# Interface mutations in a nanobody against a MarR family regulator

The target is a DNA-binding transcriptional regulator of the MarR family from Aerococcaceae.

Target sequence: MLYHLKKTIHQAEQLKMRYAKCHDYTHLDGPQGHVIMYLYCHREKPVFQKDIEDHLKISKSVASNLIQRMKRNGFIETRPYPEDKRHKVIQLTSLGIEKSMRIEDFISKVRTALLENISPEEICLIHKIFSQIDRNIIKANQMLDKKEEVHD

Starting nanobody, numbered sequentially rather than by an antibody scheme: QVQLVESGGGLVQAGGSLTLSCVASGRTSIPGAMGWFRQAPGKEREFVAAIGLSFGTTNYADSVKGRFTISRDDAKNTVYLQMNSLKPEETAVYYCAAGVYYSDILRGSGINYWGQGTQVTVSS

Predicted structure:
């Protein structure tokens, strides 16, 4: 089971990469694309650099460099936050919004191809099975943590 | 082979609220995006709201922004439209739509599946 699962995940990632090349999407299949989608989904609230750091789990310097690159590419803009000028609000440009729609369509195409001939009921069952596996992994790790404490 | 079934329509007074539901079922894969359209008597079908099922990306017609919310429940294969502060001009048959592309739902073209529709009537 585990070997087969690893192989399937690897093949799905390879397929995603092939789709990205065929649709000229390789430049958005990474951190910039993740930020674009985060900003689009949270566009009704102010978003700050710290939010991006937390969402992507990256350092302040990595986030700062990413933001500068995205500004240079025209995907985002920054403005001083009126209520606290020390913070800058990060927003999508019109180009950034356009890219968010393209990213959604790209992932929807990949998802549709992967899930072809899998019924909604089968998808629900898969979610249930993986939820139980996740709980079993947590339990097993907790038991191993207790053993490591005793033998240390 | 995806079947879409709407529910939750009915009669409501102006200023009131309704929640529409659309359940996707069938033997084939679930869609990549879903949305809501509406058609008033004598008018063309118009876009109301869309949701991308990968990221939960949403978009709304300008006339409903701030009042309507589209959402999903993946465990039930259901998409909802919460409609608040309803106006008499929003009286229409509301249709669920599904397709591969989020952008197709926004355009109202290339849509693979349509529901039968549910009537919403807003009295003054």
């Amino acid at each position: 089971m585990l070997y087969h699962l690893k192989k399937t995940i690897h093949q799905a990632e390879q397929l995603k990469m092939r789709y990205a090349k065929c649709h000229d999407y390789t430049h958005l299949d990474g951190p910039q694309g993740h930020v674009i989608m985060y900003l689009y989904c949270h566009r009704e609230k102010p978003v700050f650099q710290k939010d991006i750091e937390d969402h992507l789990k990256i350092s302040k310097s990595v986030a700062s460099n990413l933001i500068q690159r995205m500004k240079r590419n025209g995907f985002i803009e920054t403005r001083p936050y009126p209520e606290d000028k020390r913070h800058k609000v990060i927003q999508l440009t019109s180009l950034g919004i356009e890219k968010s729609m393209r990213i959604e369509d790209f992932i929807s195409k990949v998802r549709t191809a992967l899930l072809e001939n899998i019924s909604p009921e089968e998808i629900c069952l898969i979610h249930k099975i993986f939820s139980q596996i996740d709980r079993n992994i947590i339990k097993a790790n907790q038991m191993l943590d207790k053993k490591e404490e005793v033998h240390d | 082979q995806v079947q879409l079934v709407e529910s939750g329509g009915g009669l409501v007074q102006a200023g009131g609220s309704l929640t529409l539901s659309c359940v996707a079922s069938g033997r084939t894969s679930i869609p990549g995006a879903m949305g809501w359209f509406r058609q008033a008597p004598g008018k063309e079908r118009e876009f109301v709201a869309a949701i991308g099922l990968s990221f939960g990306t949403t978009n709304y017609a300008d006339s409903v922004k701030g009042r309507f919310t589209i959402s999903r429940d993946d465990a039930k294969n259901t998409v909802y439209l919460q409609m608040n502060s309803l106006k008499p001009e929003e009286t229409a048959v509301y249709y669920c739509a599904a397709g591969v592309y989020y952008s197709d739902i926004l355009r109202g073209s290339g849509i693979n599946y349509w529901g039968q529709g549910t009537q919403v009537t807003v009295s003054s």

All structures and outcomes described here are computed rather than measured, and real binding may differ.

## CDR2 and its flanking loops

The first design carries F55S in CDR2, where Phe55 rests against target Met37, Ile103, Glu104 and Ile107. In this variant, predicted recognition of the target is poorer than in the starting nanobody, which remains the parent sequence. No reliable bound arrangement emerges. Serine is probably too small and polar to cover this largely hydrophobic patch.

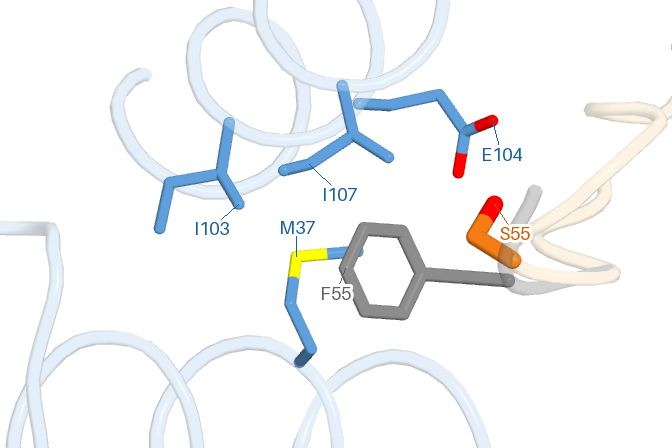
F55S laid onto the parent pose beside target Met37, Ile103, Glu104 and Ile107, with the old side chain gray, the new one orange and target residues blue. In every panel, a dashed line is a polar contact in that particular model; the text goes by what most predictions agree on, which may be fewer bonds.

S29F+L106P+S109D alters Ser29 of CDR1, which touches target Glu116, and two CDR3 residues: Leu106, lying on target Met101, and Ser109, which has no consistent partner. The result is a predicted loss in affinity, and the parent sequence is kept. The complex cannot be modelled with confidence. Proline may distort CDR3, but no single mutation can be blamed.

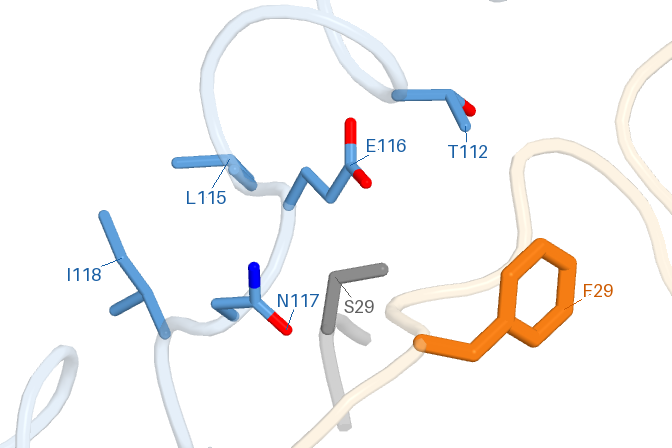
S29F with target Thr112, Leu115, Glu116, Asn117 and Ile118.

T57S removes a methyl group from Thr57 of CDR2, which contacts target Tyr40 and Glu104 and hydrogen-bonds to the latter. By the model's reckoning, this variant is a stronger binder, and it becomes the parent sequence. Ser57 keeps the hydrogen bond and the Tyr40 contact, while binder Tyr102 now meets target Tyr40 and hydrogen-bonds to it. Bonds from binder Thr58 to target Tyr40 and from binder Asn77 to target Pro120 disappear. The smaller side chain may let the two tyrosines settle together.

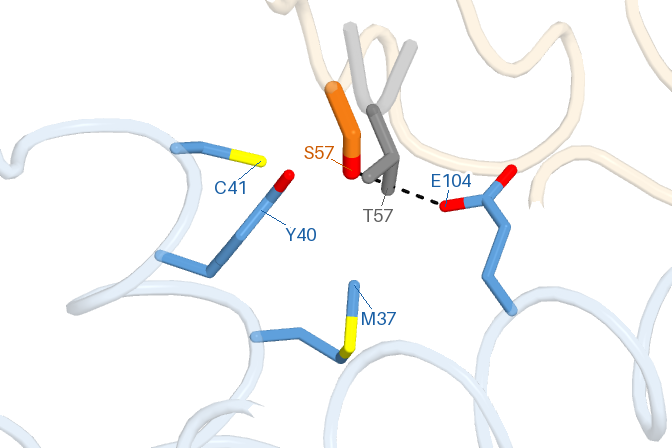
T57S with target Met37, Tyr40, Cys41 and Glu104.

## CDR1 near target Arg111 and Ile123

P31L replaces Pro31, whose backbone hydrogen-bonds to target Arg111. Modelled recognition is poorer than in the parent sequence, so the mutation is dropped. Leu31 preserves that bond, and the backbones of binder Leu53 and Phe55 gain bonds to target Glu104. These contacts do not explain the decline.

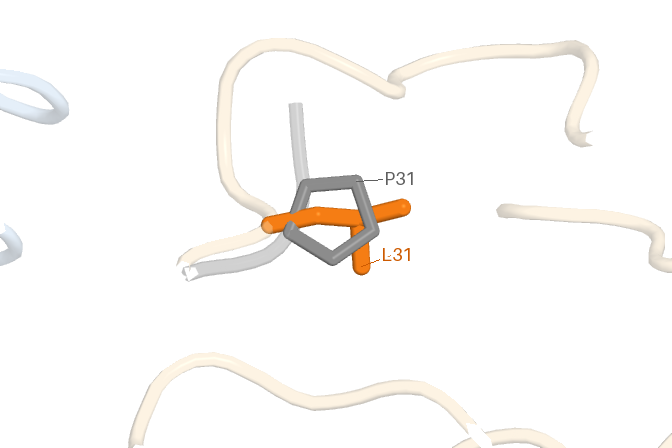
P31L, with no target residue near enough to be drawn.

I30V shortens Ile30, which in the parent sequence lies against target Ile123. The calculation gives essentially no change in affinity, and isoleucine is retained. Val30 touches target Pro120 as well as Ile123, and binder framework residues Asp74 and Asn77 reach target His127 and Cys124, respectively. Either branched hydrophobic side chain seems adequate, and the added contacts bring no evident benefit.

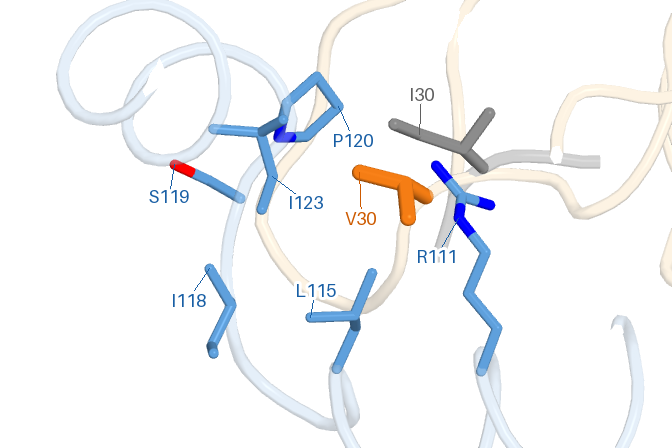
I30V with target residues including Arg111, Leu115, Pro120 and Ile123.

## The target helix from Met101 to Lys109

P31V+F55L+L106S changes all three binder loops. Beforehand, Pro31 bonds through its backbone to target Arg111, Phe55 covers target Met37, Ile103, Glu104 and Ile107, and Leu106 touches target Met101. The model rates this variant a stronger binder, and all three mutations enter the parent sequence.

Val31 and Ser106 keep their predecessors' contacts, while Leu55 gives up target Met37 and bonds through its backbone to target Glu104. Binder Ser54 gains a hydrogen bond to target Ser108, binder Ser57 a backbone bond to Glu104, and binder Ser103 a contact with Met101. Binder Asn59 loses its bond to target Tyr40. CDR2 may sit more snugly on the helix, although this design alone cannot apportion the credit.

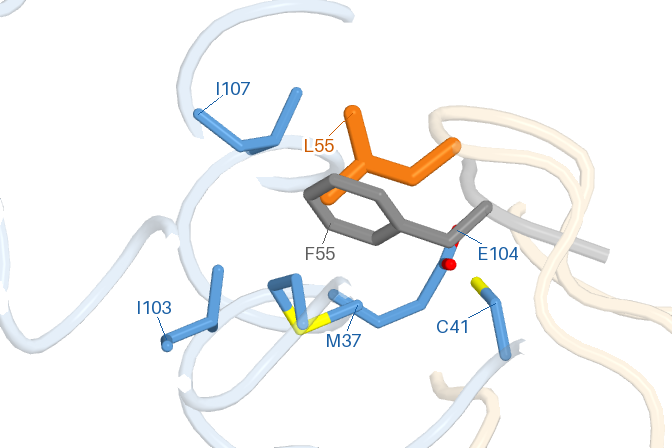
F55L with target Met37, Cys41, Ile103, Glu104 and Ile107.

L55F restores the aromatic ring where Leu55 contacts target Ile103, Glu104 and Ile107. In this variant, predicted recognition is poorer than in the parent sequence, and leucine stays. Phe55 regains target Met37, but binder Ser57 loses its backbone bond to target Glu104, and binder Ser103 and Ser106 leave target Met101. The reversion isolates a preference for leucine, perhaps because it covers the patch without displacing nearby parts of the binder.

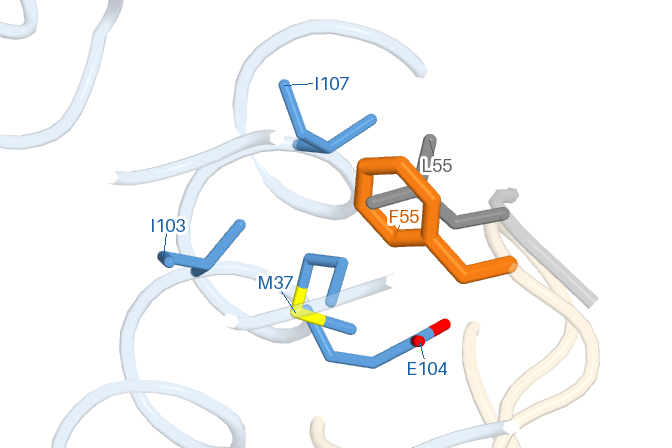
L55F with target Met37, Ile103, Glu104 and Ile107.

Y101A removes the ring of Tyr101 in CDR3, which leans on target Asp105. Computed affinity is about the same, and the parent sequence is unchanged. Ala101 only grazes Asp105, while the backbone of binder Ser29 gains a bond to target Thr112. The ring appears to contribute little.

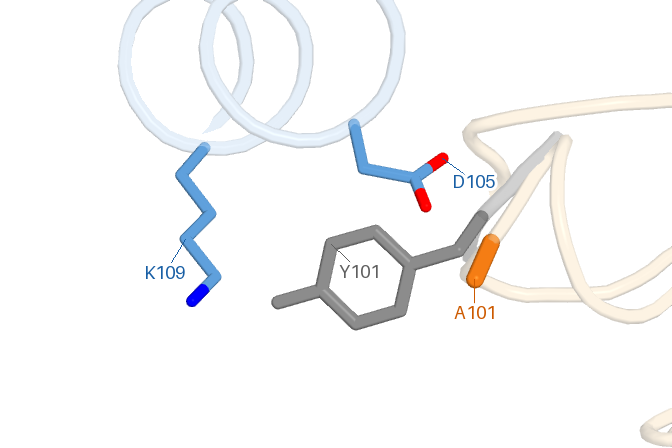
Y101A with target Asp105 and Lys109.

S106D puts a negative charge at binder Ser106, which contacts target Met101. By the model's reckoning, the variant is a far weaker binder, and it is set aside. It has no dependable docking geometry. Since both leucine and serine are accommodated here, charge is a likelier cause than size: aspartate would face a nonpolar methionine on a target helix that also bears the acidic Glu104 and Asp105.

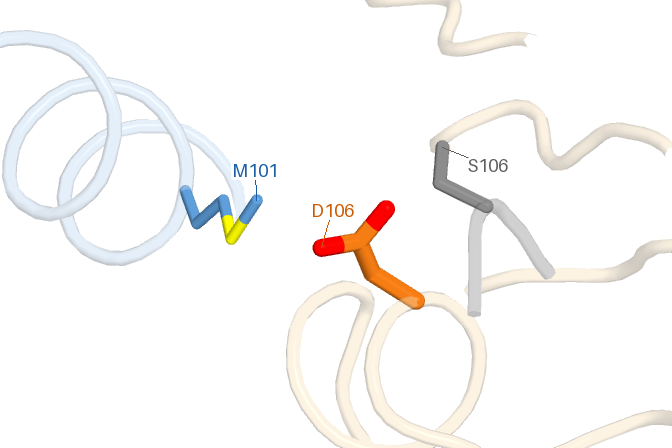
S106D with target Met101.

V31L+L55E+Y102S replaces Val31, backbone-bonded to target Arg111, and Leu55, seated on target Ile103, Glu104 and Ile107. It also replaces Tyr102, which lies against target Tyr40, Met101 and Glu104, hydrogen-bonding to Tyr40 and, through its backbone, to target Asp105. Predicted recognition is much poorer, and the parent sequence stands. The new contacts cannot be assigned. Glutamate among isoleucines and beside another acid is plausibly costly, as is losing the tyrosine ring, but the effects are not separable.

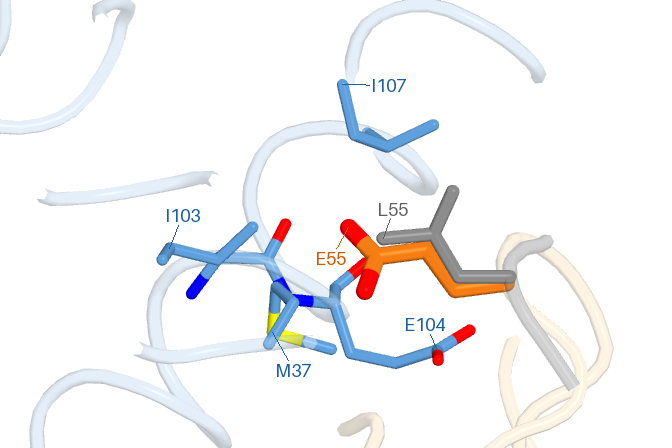
L55E laid onto the parent pose, with target Met37, Ile103, Glu104 and Ile107.

## The edges near target Arg43 and Pro120

T28S+T58L+Y102N alters Thr28, which brushes target Pro120, Thr58, whose backbone bonds to target Arg43, and Tyr102, which engages target Tyr40, Met101, Glu104 and Asp105. The prediction is a large loss in affinity, and none of the mutations is kept. The model finds no convincing placement for the binder. Asparagine may be unable to span the surface that tyrosine covers, though the other mutations could contribute.

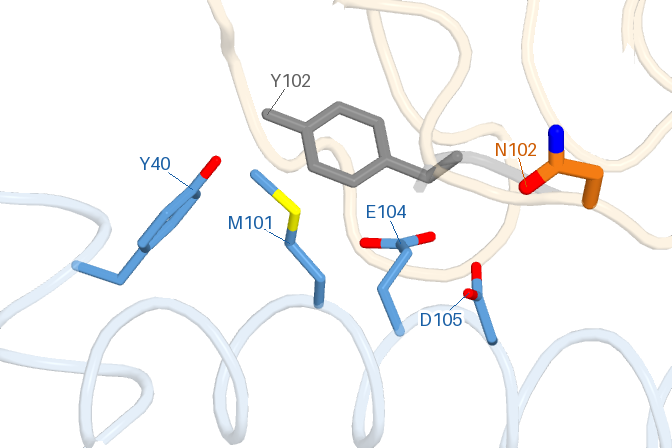
Y102N laid onto the parent pose, with target Tyr40, Met101, Glu104 and Asp105.

S29W enlarges Ser29 of CDR1, which makes only glancing contact with target Arg111, Thr112, Leu115 and Ile123. The variant is expected to bind more strongly, and it becomes the parent sequence. Trp29 lies along target Leu115, Glu116, Asn117 and Ile118, and its backbone bonds to Thr112. Binder Thr28 and Asn77 also settle on target Pro120, and binder Ala75 on target His127.

The broad indole probably covers a stretch of helix end and loop that serine cannot fill. Phenylalanine at this position appears only together with L106P+S109D, so that earlier decline does not show that an aromatic residue is unsuitable.

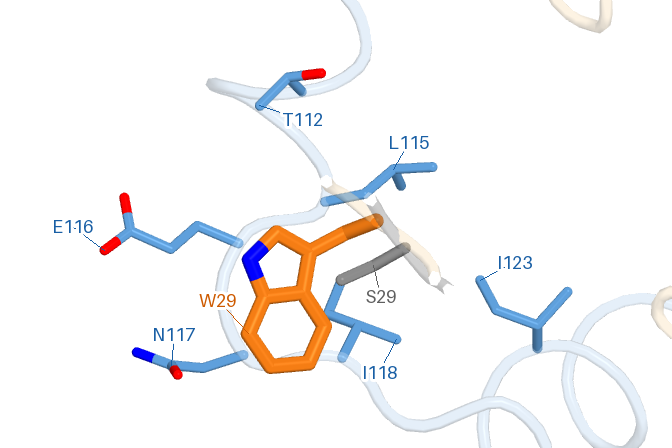
S29W with target Thr112, Leu115, Glu116, Asn117, Ile118 and Ile123.

T58V exchanges a hydroxyl for a methyl at Thr58 of CDR2, whose backbone bonds to target Arg43. Modelled recognition is about equal to that of the parent sequence, which is retained. Val58 makes the same bond, consistent with a main-chain interaction that has no need of the hydroxyl.

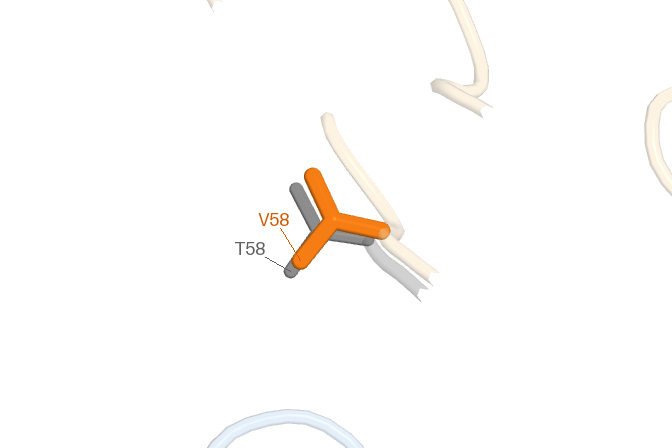
T58V, with no target residue close enough to be shown.

## Around target Glu104

G32F+S54D+Y101I involves Gly32, lightly touching target Glu104 and Ser108, and Tyr101, resting on target Asp105 and Lys109. The third binder residue, Ser54, contacts target Ile107 and hydrogen-bonds to Glu104 and Ser108. Computed affinity falls steeply, and the parent sequence is kept. No trustworthy complex is obtained. Phenylalanine may crowd the helix and aspartate may be repelled by Glu104, but neither is tested alone.

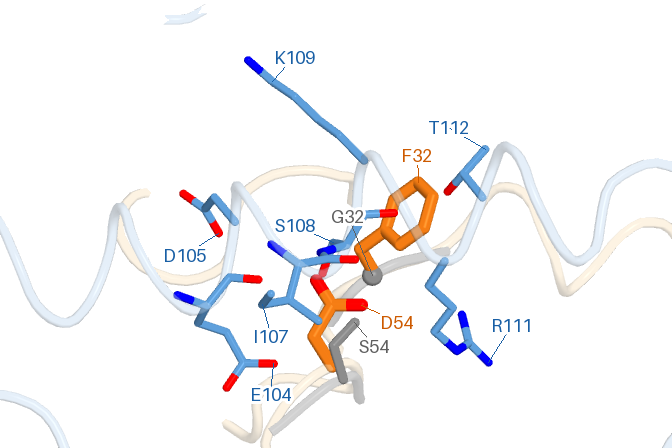
S54D and G32F laid onto the parent pose, with target residues including Glu104, Ile107, Ser108 and Arg111.

S57N substitutes an amide at binder Ser57, which touches target Tyr40 and bonds to target Glu104 through both side chain and backbone. The model judges the variant a much weaker binder, so serine stays. Its binding geometry is unresolved. With threonine also less favored than serine, the likely explanation is a tight space that best fits a small hydroxyl-bearing residue.

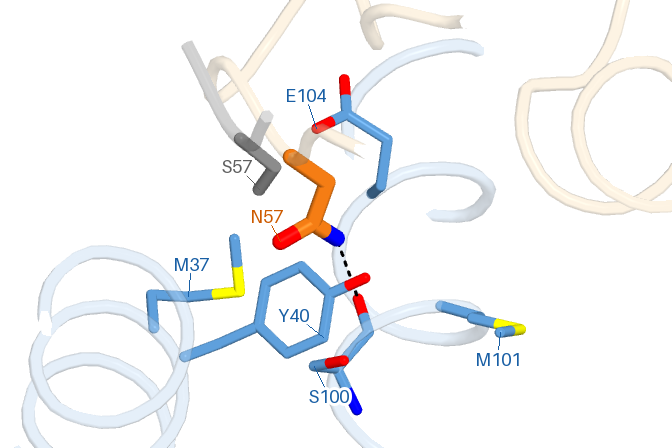
S57N with target Met37, Tyr40, Ser100, Met101 and Glu104.

Y102K changes only binder Tyr102, the partner of target Tyr40, Met101, Glu104 and Asp105. In this variant, predicted recognition is far poorer than in the parent sequence, and the mutation is discarded. No reliable contacts can be read. Despite the nearby target acids, a flexible positive side chain apparently cannot replace the flat ring and its hydroxyl. This agrees with the declines of the combined designs containing Y102S and Y102N.

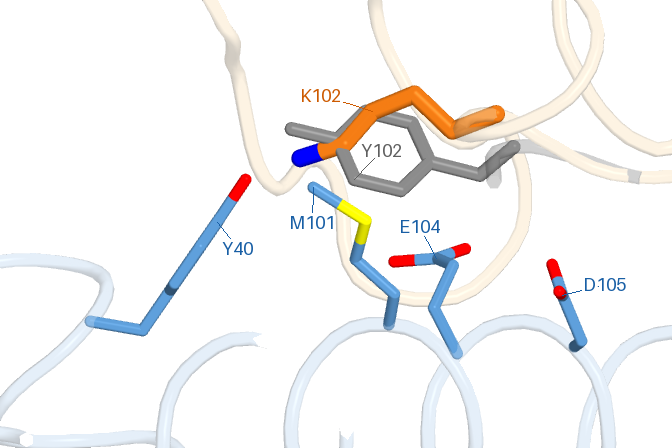
Y102K laid onto the parent pose, with target Tyr40, Met101, Glu104 and Asp105.

G52R adds a long, basic side chain at Gly52 of CDR2, which just reaches target Glu104. The outcome is a large predicted loss in affinity, and glycine is retained. The bound arrangement is uncertain. Although arginine could in principle pair with glutamate, it may lack room here or disturb a loop shape that depends on glycine.

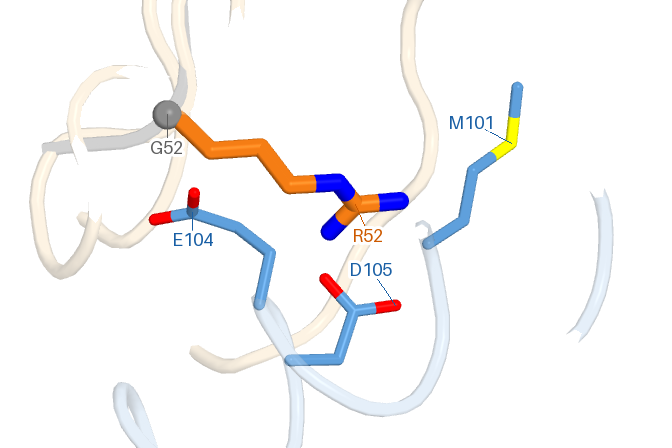
G52R laid onto the parent pose, with target Met101, Glu104 and Asp105.

## The interface as a whole

The best design overall is S29W+P31V+F55L+T57S+L106S. It is predicted to bind far better than the starting nanobody, with moderate confidence in the modelled interface.

Its sequence: QVQLVESGGGLVQAGGSLTLSCVASGRTWIVGAMGWFRQAPGKEREFVAAIGLSLGSTNYADSVKGRFTISRDDAKNTVYLQMNSLKPEETAVYYCAAGVYYSDISRGSGINYWGQGTQVTVSS

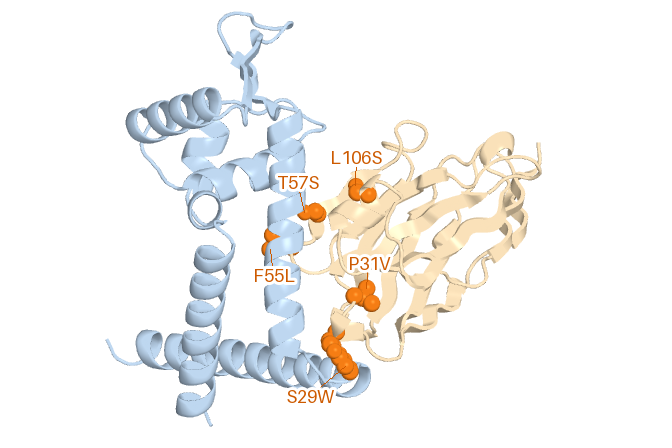
The whole final complex, with the target pale blue, the binder pale orange and side chains that differ from the start as orange spheres.

The predictions favor a binder that fits closely around target Glu104. In CDR2, this means a small hydroxyl-bearing residue at position 57 and a medium aliphatic one, leucine, at 55 against target Ile103 and Ile107, with binder Ser54 supplying further hydrogen bonds. In CDR3, they favor tyrosine at 102 to link target Tyr40 with the Glu104 helix, while binder Ser103 bonds to target Asp105. In CDR1, a large aromatic residue, Trp29, extends the interface over target Leu115 to Ile118. Binder positions 30, 58 and 101 tolerate the single substitutions tried, and the separate contributions of Val31 and Ser106 remain unknown.

The predictions disfavor serine or phenylalanine at binder position 55, the larger threonine or asparagine at 57, leucine at 31, aspartate at 106 and loss of the ring at 102. Basic residues at 52 or 102 fare badly despite the acidic surface nearby. On this target, close fit appears to matter more than adding opposite charges or accumulating contacts.